Substitutions in a minibinder against a DUF3284 domain-containing protein

The target is a DUF3284 domain-containing protein from Bacillota.

Target sequence: MQTTIRLNVNDKDLFEIMERSLLQEVNAQGKKQYKPSDIGKGFSYTKRSGKRQVKVHILNWKKPHLYEARFTSDQDMIEVAYQLDPISDRQVDVTYKEVYRKNGKDKSTFTTRLVEKKAVKQAVRMLKAVEKAIQEDHSS

Starting binder sequence: SDEELVKVARDDLKELKPKAEEYKKRNPEKGSEALKLINDELKDIDDPKASFYGIGSYQFFYRILIIFLKN

All structures here, and every gain, loss or lack of change, are computational predictions rather than measurements.

1. R63M, in the binder's third helix, made the modelled interface deteriorate. The arginine had lain against target S21 and E25, forming a salt bridge with the glutamate. Methionine kept only the contact with S21, so the loss of a positive charge beside E25 was the likely cost. The starting design remained the reference.

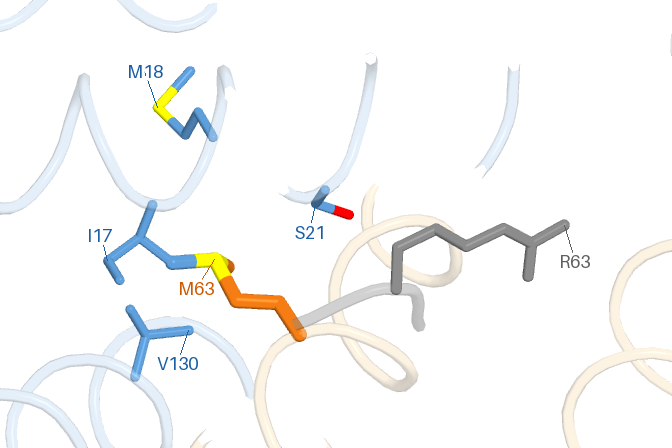
Binder R63M is shown with target I17, M18, S21 and V130, the old binder laid onto the new pose (old side chain gray, new one orange, target residues blue). Here and below, any dashes link polar atoms that lie close in one sampled model; only those that persist from model to model count as bonds in the text.

2. With L37I, in the second helix, the modelled interface was essentially unchanged. Leucine had rested on target R125 and A129, whereas isoleucine touched R125 and M126 and made a backbone hydrogen bond to Q122. Binder E41 meanwhile lost its own hydrogen bond to Q122. The gains and losses apparently balanced, and the reference kept its leucine.

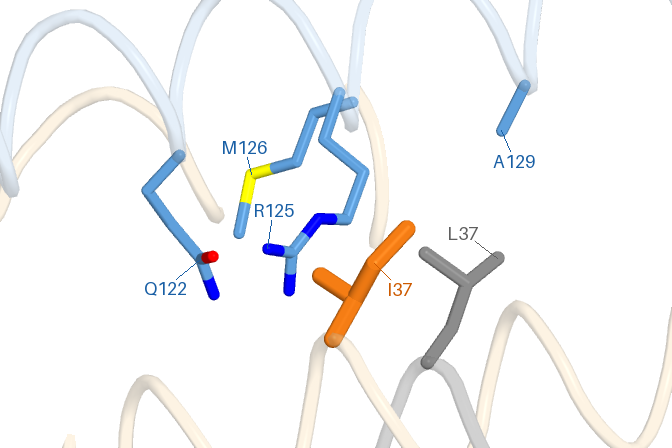
Binder L37I is shown with target Q122, R125, M126 and A129.

3. Q59K, in the third helix, caused a large deterioration of the modelled interface. Glutamine had packed against target F71, but the mutant could not be placed reliably on the target, so its contacts offered no explanation. A charged amine may be poorly tolerated beside that aromatic ring. The substitution was dropped.

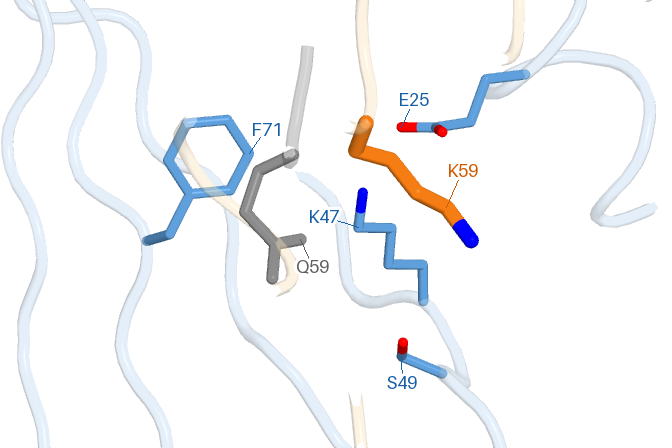
Binder Q59K is shown with target E25, K47, S49 and F71.

4. E4I, in the first helix, improved the modelled interface. Isoleucine preserved both the contact with target S73 and the backbone hydrogen bond to D76, and also reached Q75. The glutamate had formed no salt bridge, so replacing it probably added packing at little cost, while removing a negative charge near the acidic D76. This mutant became the reference.

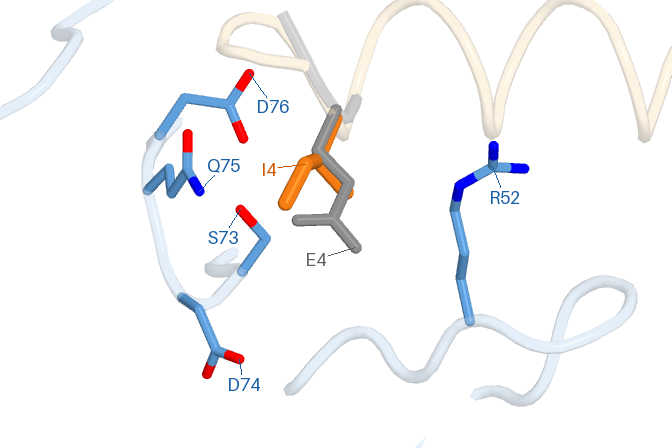
Binder E4I is shown with target R52, S73, D74, Q75 and D76.

5. The modelled interface deteriorated sharply with L5Y. This first-helix leucine had nestled among target V54, F71, S73, D76, M77 and I78, with a backbone hydrogen bond to D76. The mutant adopted a different pose, putting the tyrosine against target S21, M126 and V130. Presumably the original site could not accommodate a larger, rigid ring with a polar tip. Leucine was retained.

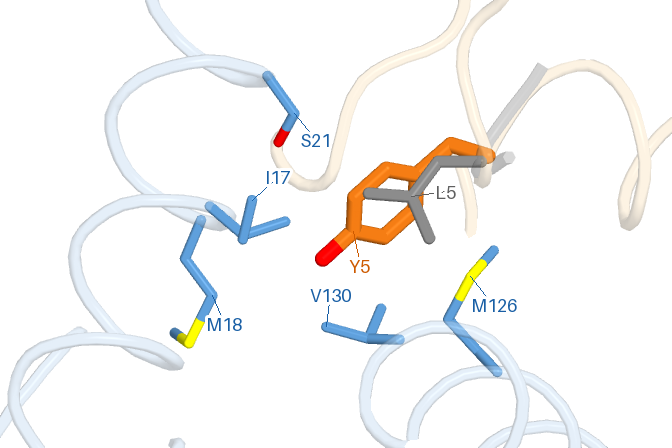
Binder L5Y is shown with target I17, M18, S21, M126 and V130, the old binder laid onto the new pose.

6. Shortening a third-helix side chain through I64V improved the modelled interface. Valine touched the same target residues as isoleucine, I17 and V130, but binder F60, a helical turn away, gained contacts with target L14 and I17. Removing a carbon may have let the helix settle more closely onto this hydrophobic surface. The new reference carried E4I and I64V.

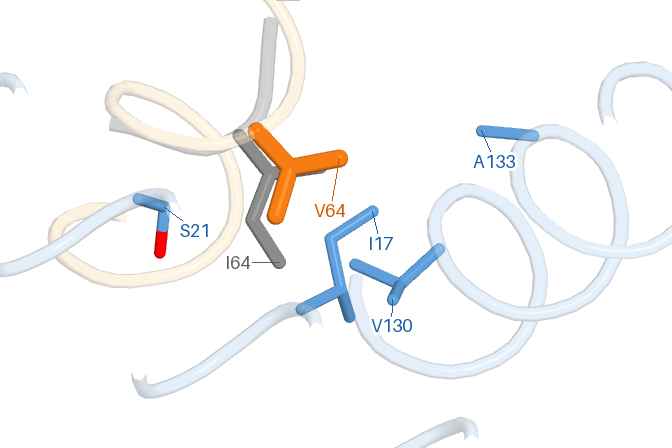
Binder I64V is shown with target I17, S21, V130 and A133.

7. Y53T, in the loop before the third helix, brought an improvement in the modelled interface. In the reference, tyrosine had touched target S108, T111 and V115 and hydrogen-bonded to T111 and the K107 backbone. Threonine kept only V115. However, binder D44 and A50 gained backbone hydrogen bonds to target K118, and binder D40 met target R125, although binder D47 lost its salt bridge to K118. The smaller residue perhaps allowed the loop and second helix to sit better, outweighing the ring's contacts. Y53T joined the reference.

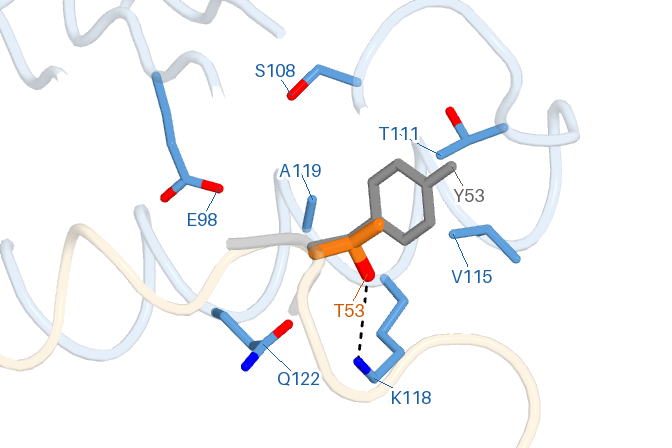
Binder Y53T is shown with target E98, S108, T111, V115, K118, A119 and Q122.

8. When R63M was introduced into this reference, the modelled interface deteriorated. Here the arginine had packed against target S21, L22 and E25 and hydrogen-bonded to target Y67. Methionine touched only R20 and S21, and binder F60 lost target I17. Since this reference had no salt bridge from R63 to E25, arginine's reach and hydrogen bonding seemed to matter as well as its charge. It stayed in place.

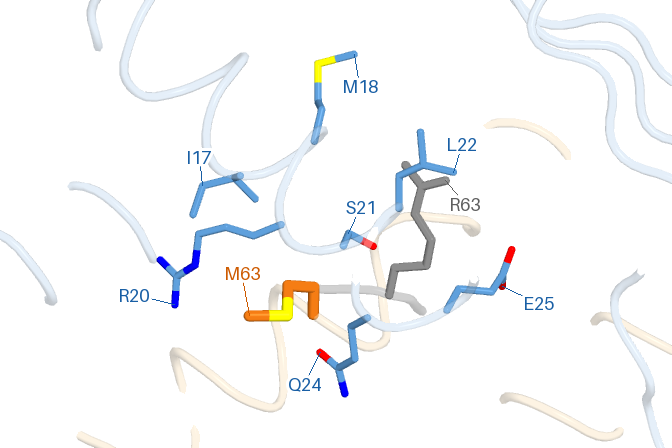
Binder R63M is shown with target I17, M18, R20, S21, L22, Q24 and E25.

9. V8M, in the first helix, led to a marked deterioration of the modelled interface. Methionine kept valine's contacts with target R52 and V54 and extended to K47, R48 and S49. At the same time, binder L5 lost target S73, and binder D12 lost its hydrogen bond to S49. The longer side chain may have nudged the helix out of position despite touching more of the target. The reference kept valine.

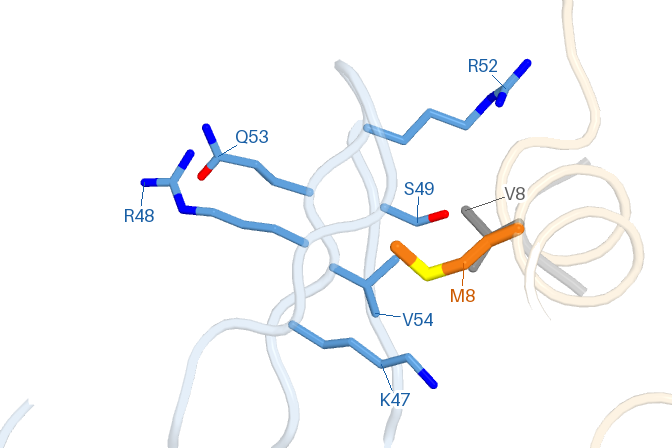
Binder V8M is shown with target K47, R48, S49, R52, Q53 and V54.

10. The loop substitution S51D made the modelled interface deteriorate substantially. Serine had no persistent contact with the target, while aspartate lay against target V115. Binder A50 lost both its contact with V115 and its backbone hydrogen bond to target K118. A carboxylate is a poor partner for valine, and it probably also disturbed the loop's shape. The mutant was set aside.

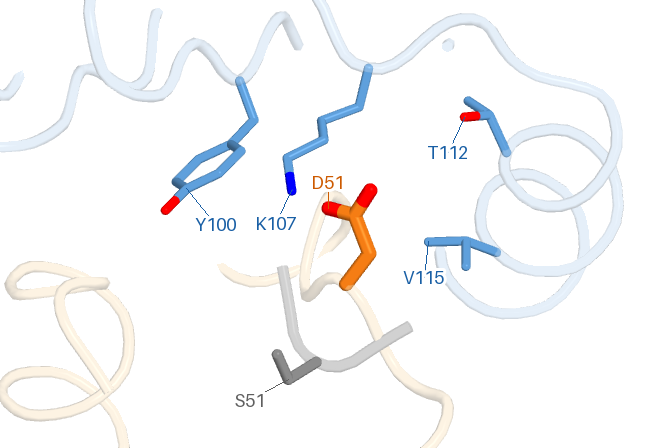
Binder S51D is shown with target Y100, K107, T112 and V115.

11. I55L, at the start of the third helix, produced a large deterioration in the modelled interface. Isoleucine had packed against target I78 while its backbone hydrogen-bonded to target E98; leucine hardly reached either. Binder A50 also lost its hold on target V115 and K118. As the two side chains are isomers, the position of the branch was the likely difference. Isoleucine was kept.

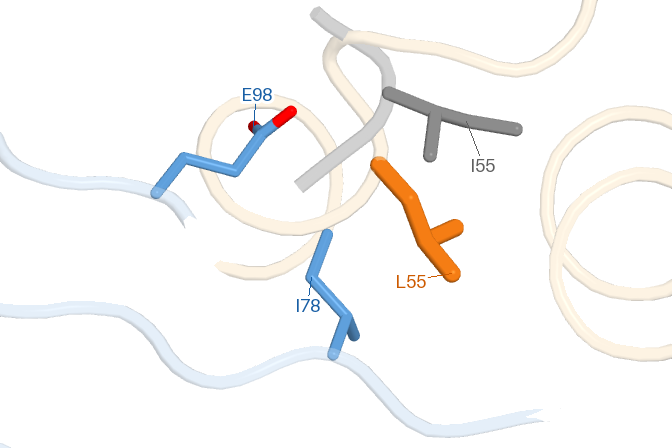
Binder I55L is shown with target I78 and E98.

12. On restoring the original residue with V64I, the modelled interface deteriorated. Valine had touched target I17 and V130, but isoleucine now touched only I17. Binder K30 lost its salt bridge to target E136, and one gained between binder R63 and target E25 evidently did not compensate. This agreed with the earlier comparison in suggesting that the smaller side chain fitted better, and the reference kept V64.

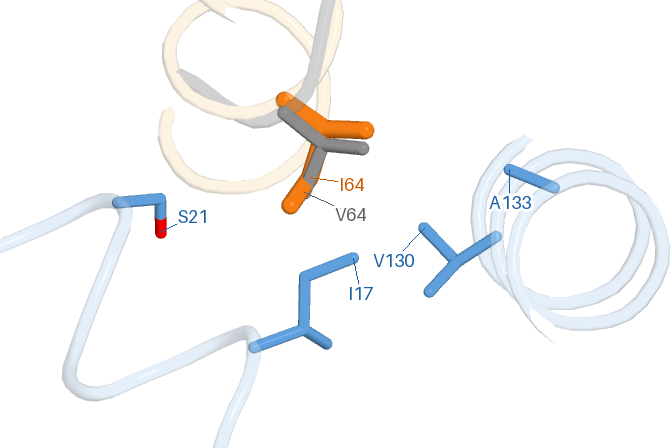
Binder V64I is shown with target I17, S21, V130 and A133.

13. K7R, in the first helix, resulted in a deterioration of the modelled interface. Both side chains lay against target R52, placing positive charges close together. The only contact lost was a distant one, between binder D40 and target R125, so the contacts did not readily explain the result. The reference was unchanged.

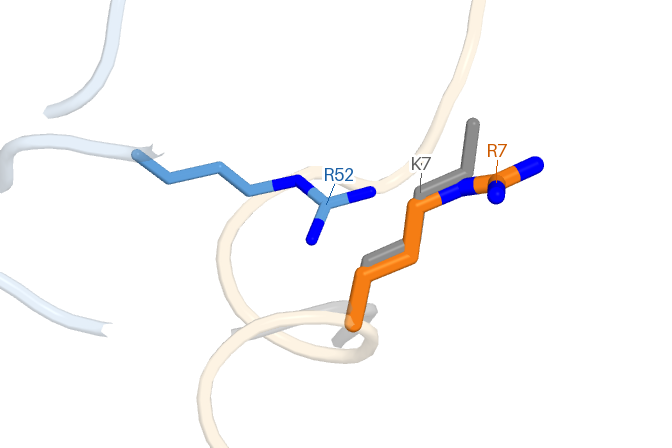
Binder K7R is shown with target R52.

14. The modelled interface deteriorated with D12S, further along the first helix. Aspartate had formed a salt bridge with target K47 and a hydrogen bond with S49, whereas serine scarcely contacted either. Short and uncharged, it was presumably unable to replace a carboxylate at this basic patch. Aspartate was retained.

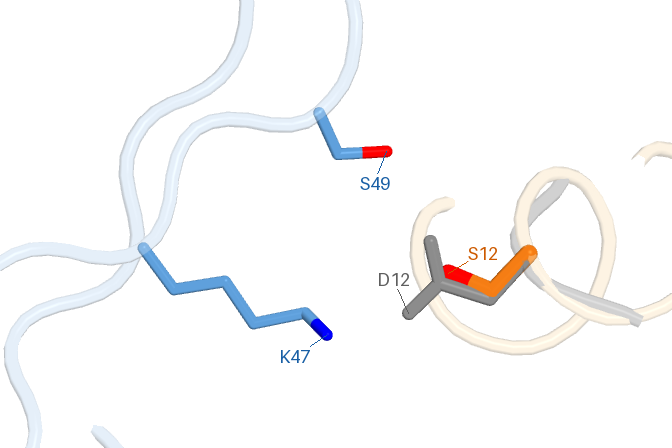
Binder D12S is shown with target K47 and S49.

15. Reversing a charge with R63E made the modelled interface deteriorate severely. Glutamate formed a salt bridge with target R20 and touched I17 and S21, but arginine's contacts with L22 and E25 and its hydrogen bond to Y67 were gone. Repulsion from target E25 may explain why this cost more than neutral methionine had. The reference kept R63.

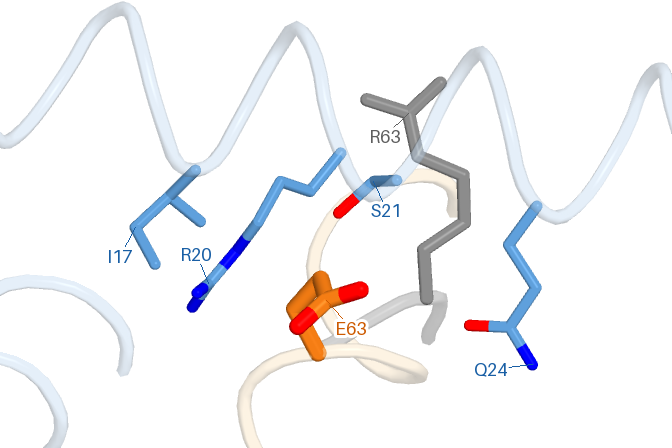
Binder R63E is shown with target I17, R20, S21 and Q24, the old binder laid onto the new pose.

16. With G54A, just before the third helix, the modelled interface deteriorated. The glycine backbone had hydrogen-bonded to target E98. Alanine lost that bond and touched target A119 instead, while binder L37 and D40 lost target A129 and R125, respectively. Even a methyl group may have been enough to hold the backbone away from E98. Glycine stayed.

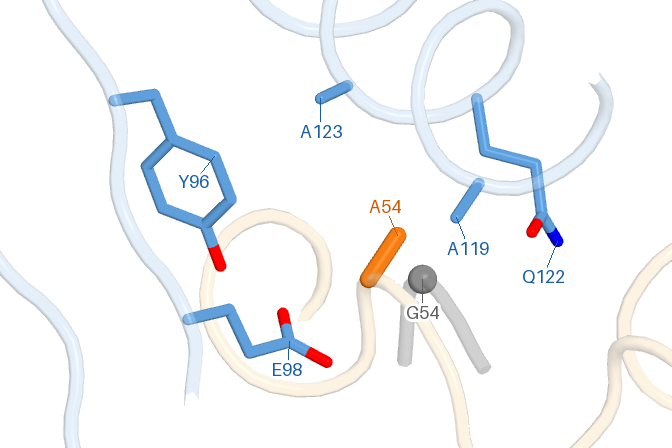
Binder G54A is shown with target Y96, E98, A119, Q122 and A123.

17. E41Q, in the second helix, caused the modelled interface to deteriorate. Glutamate had made a salt bridge with target R125 and a hydrogen bond with Q122, besides touching M126. Glutamine kept only the M126 contact. The two side chains are nearly the same size, which pointed to the negative charge as the useful feature. The substitution was not carried forward.

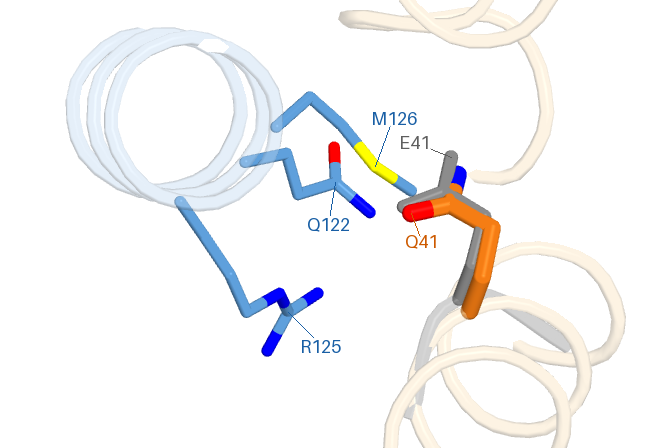
Binder E41Q is shown with target Q122, R125 and M126.

The best design was the reference established by mutant 7, carrying E4I, Y53T and I64V. Its interface was predicted with confidence and was greatly improved over that of the starting design.

Final binder sequence: SDEILVKVARDDLKELKPKAEEYKKRNPEKGSEALKLINDELKDIDDPKASFTGIGSYQFFYRVLIIFLKN

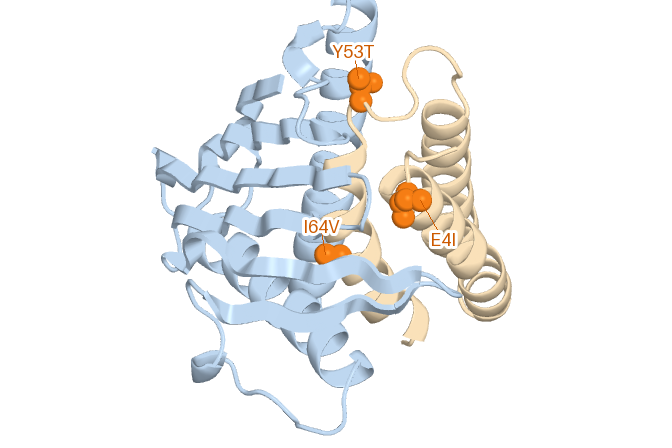
The whole final complex is shown with the target pale blue, the binder pale orange and the side chains that differ from the start as orange spheres.

For this target, the predictions favor closely fitted hydrophobic side chains flanked by complementary charges. In the binder's first helix, that means isoleucine at 4, leucine at 5 against target V54, F71 and I78, a compact valine at 8, and aspartate at 12 facing target K47. The second helix does best with an acidic residue at 41 beside target R125, while 37 accepts leucine or isoleucine.

In the binder's loop, the models prefer small, uncharged residues: serine at 51, threonine at 53, and glycine at 54, whose backbone meets target E98. The third helix calls for isoleucine at 55, neutral glutamine at 59, arginine at 63 near target E25, and valine at 64 against target I17 and V130. Binder F60, F61 and F68 also cover the target's hydrophobic surface, though they were never varied.

The predictions argue against extra bulk at binder positions 5, 8, 54 and 64, a shifted branch at 55, arginine at 7, aspartate at 51 or lysine at 59, and against removing the charges at 12, 41 and 63 or reversing the one at 63. A side chain that touches more of the target is not necessarily favored, especially when its neighbors lose their contacts.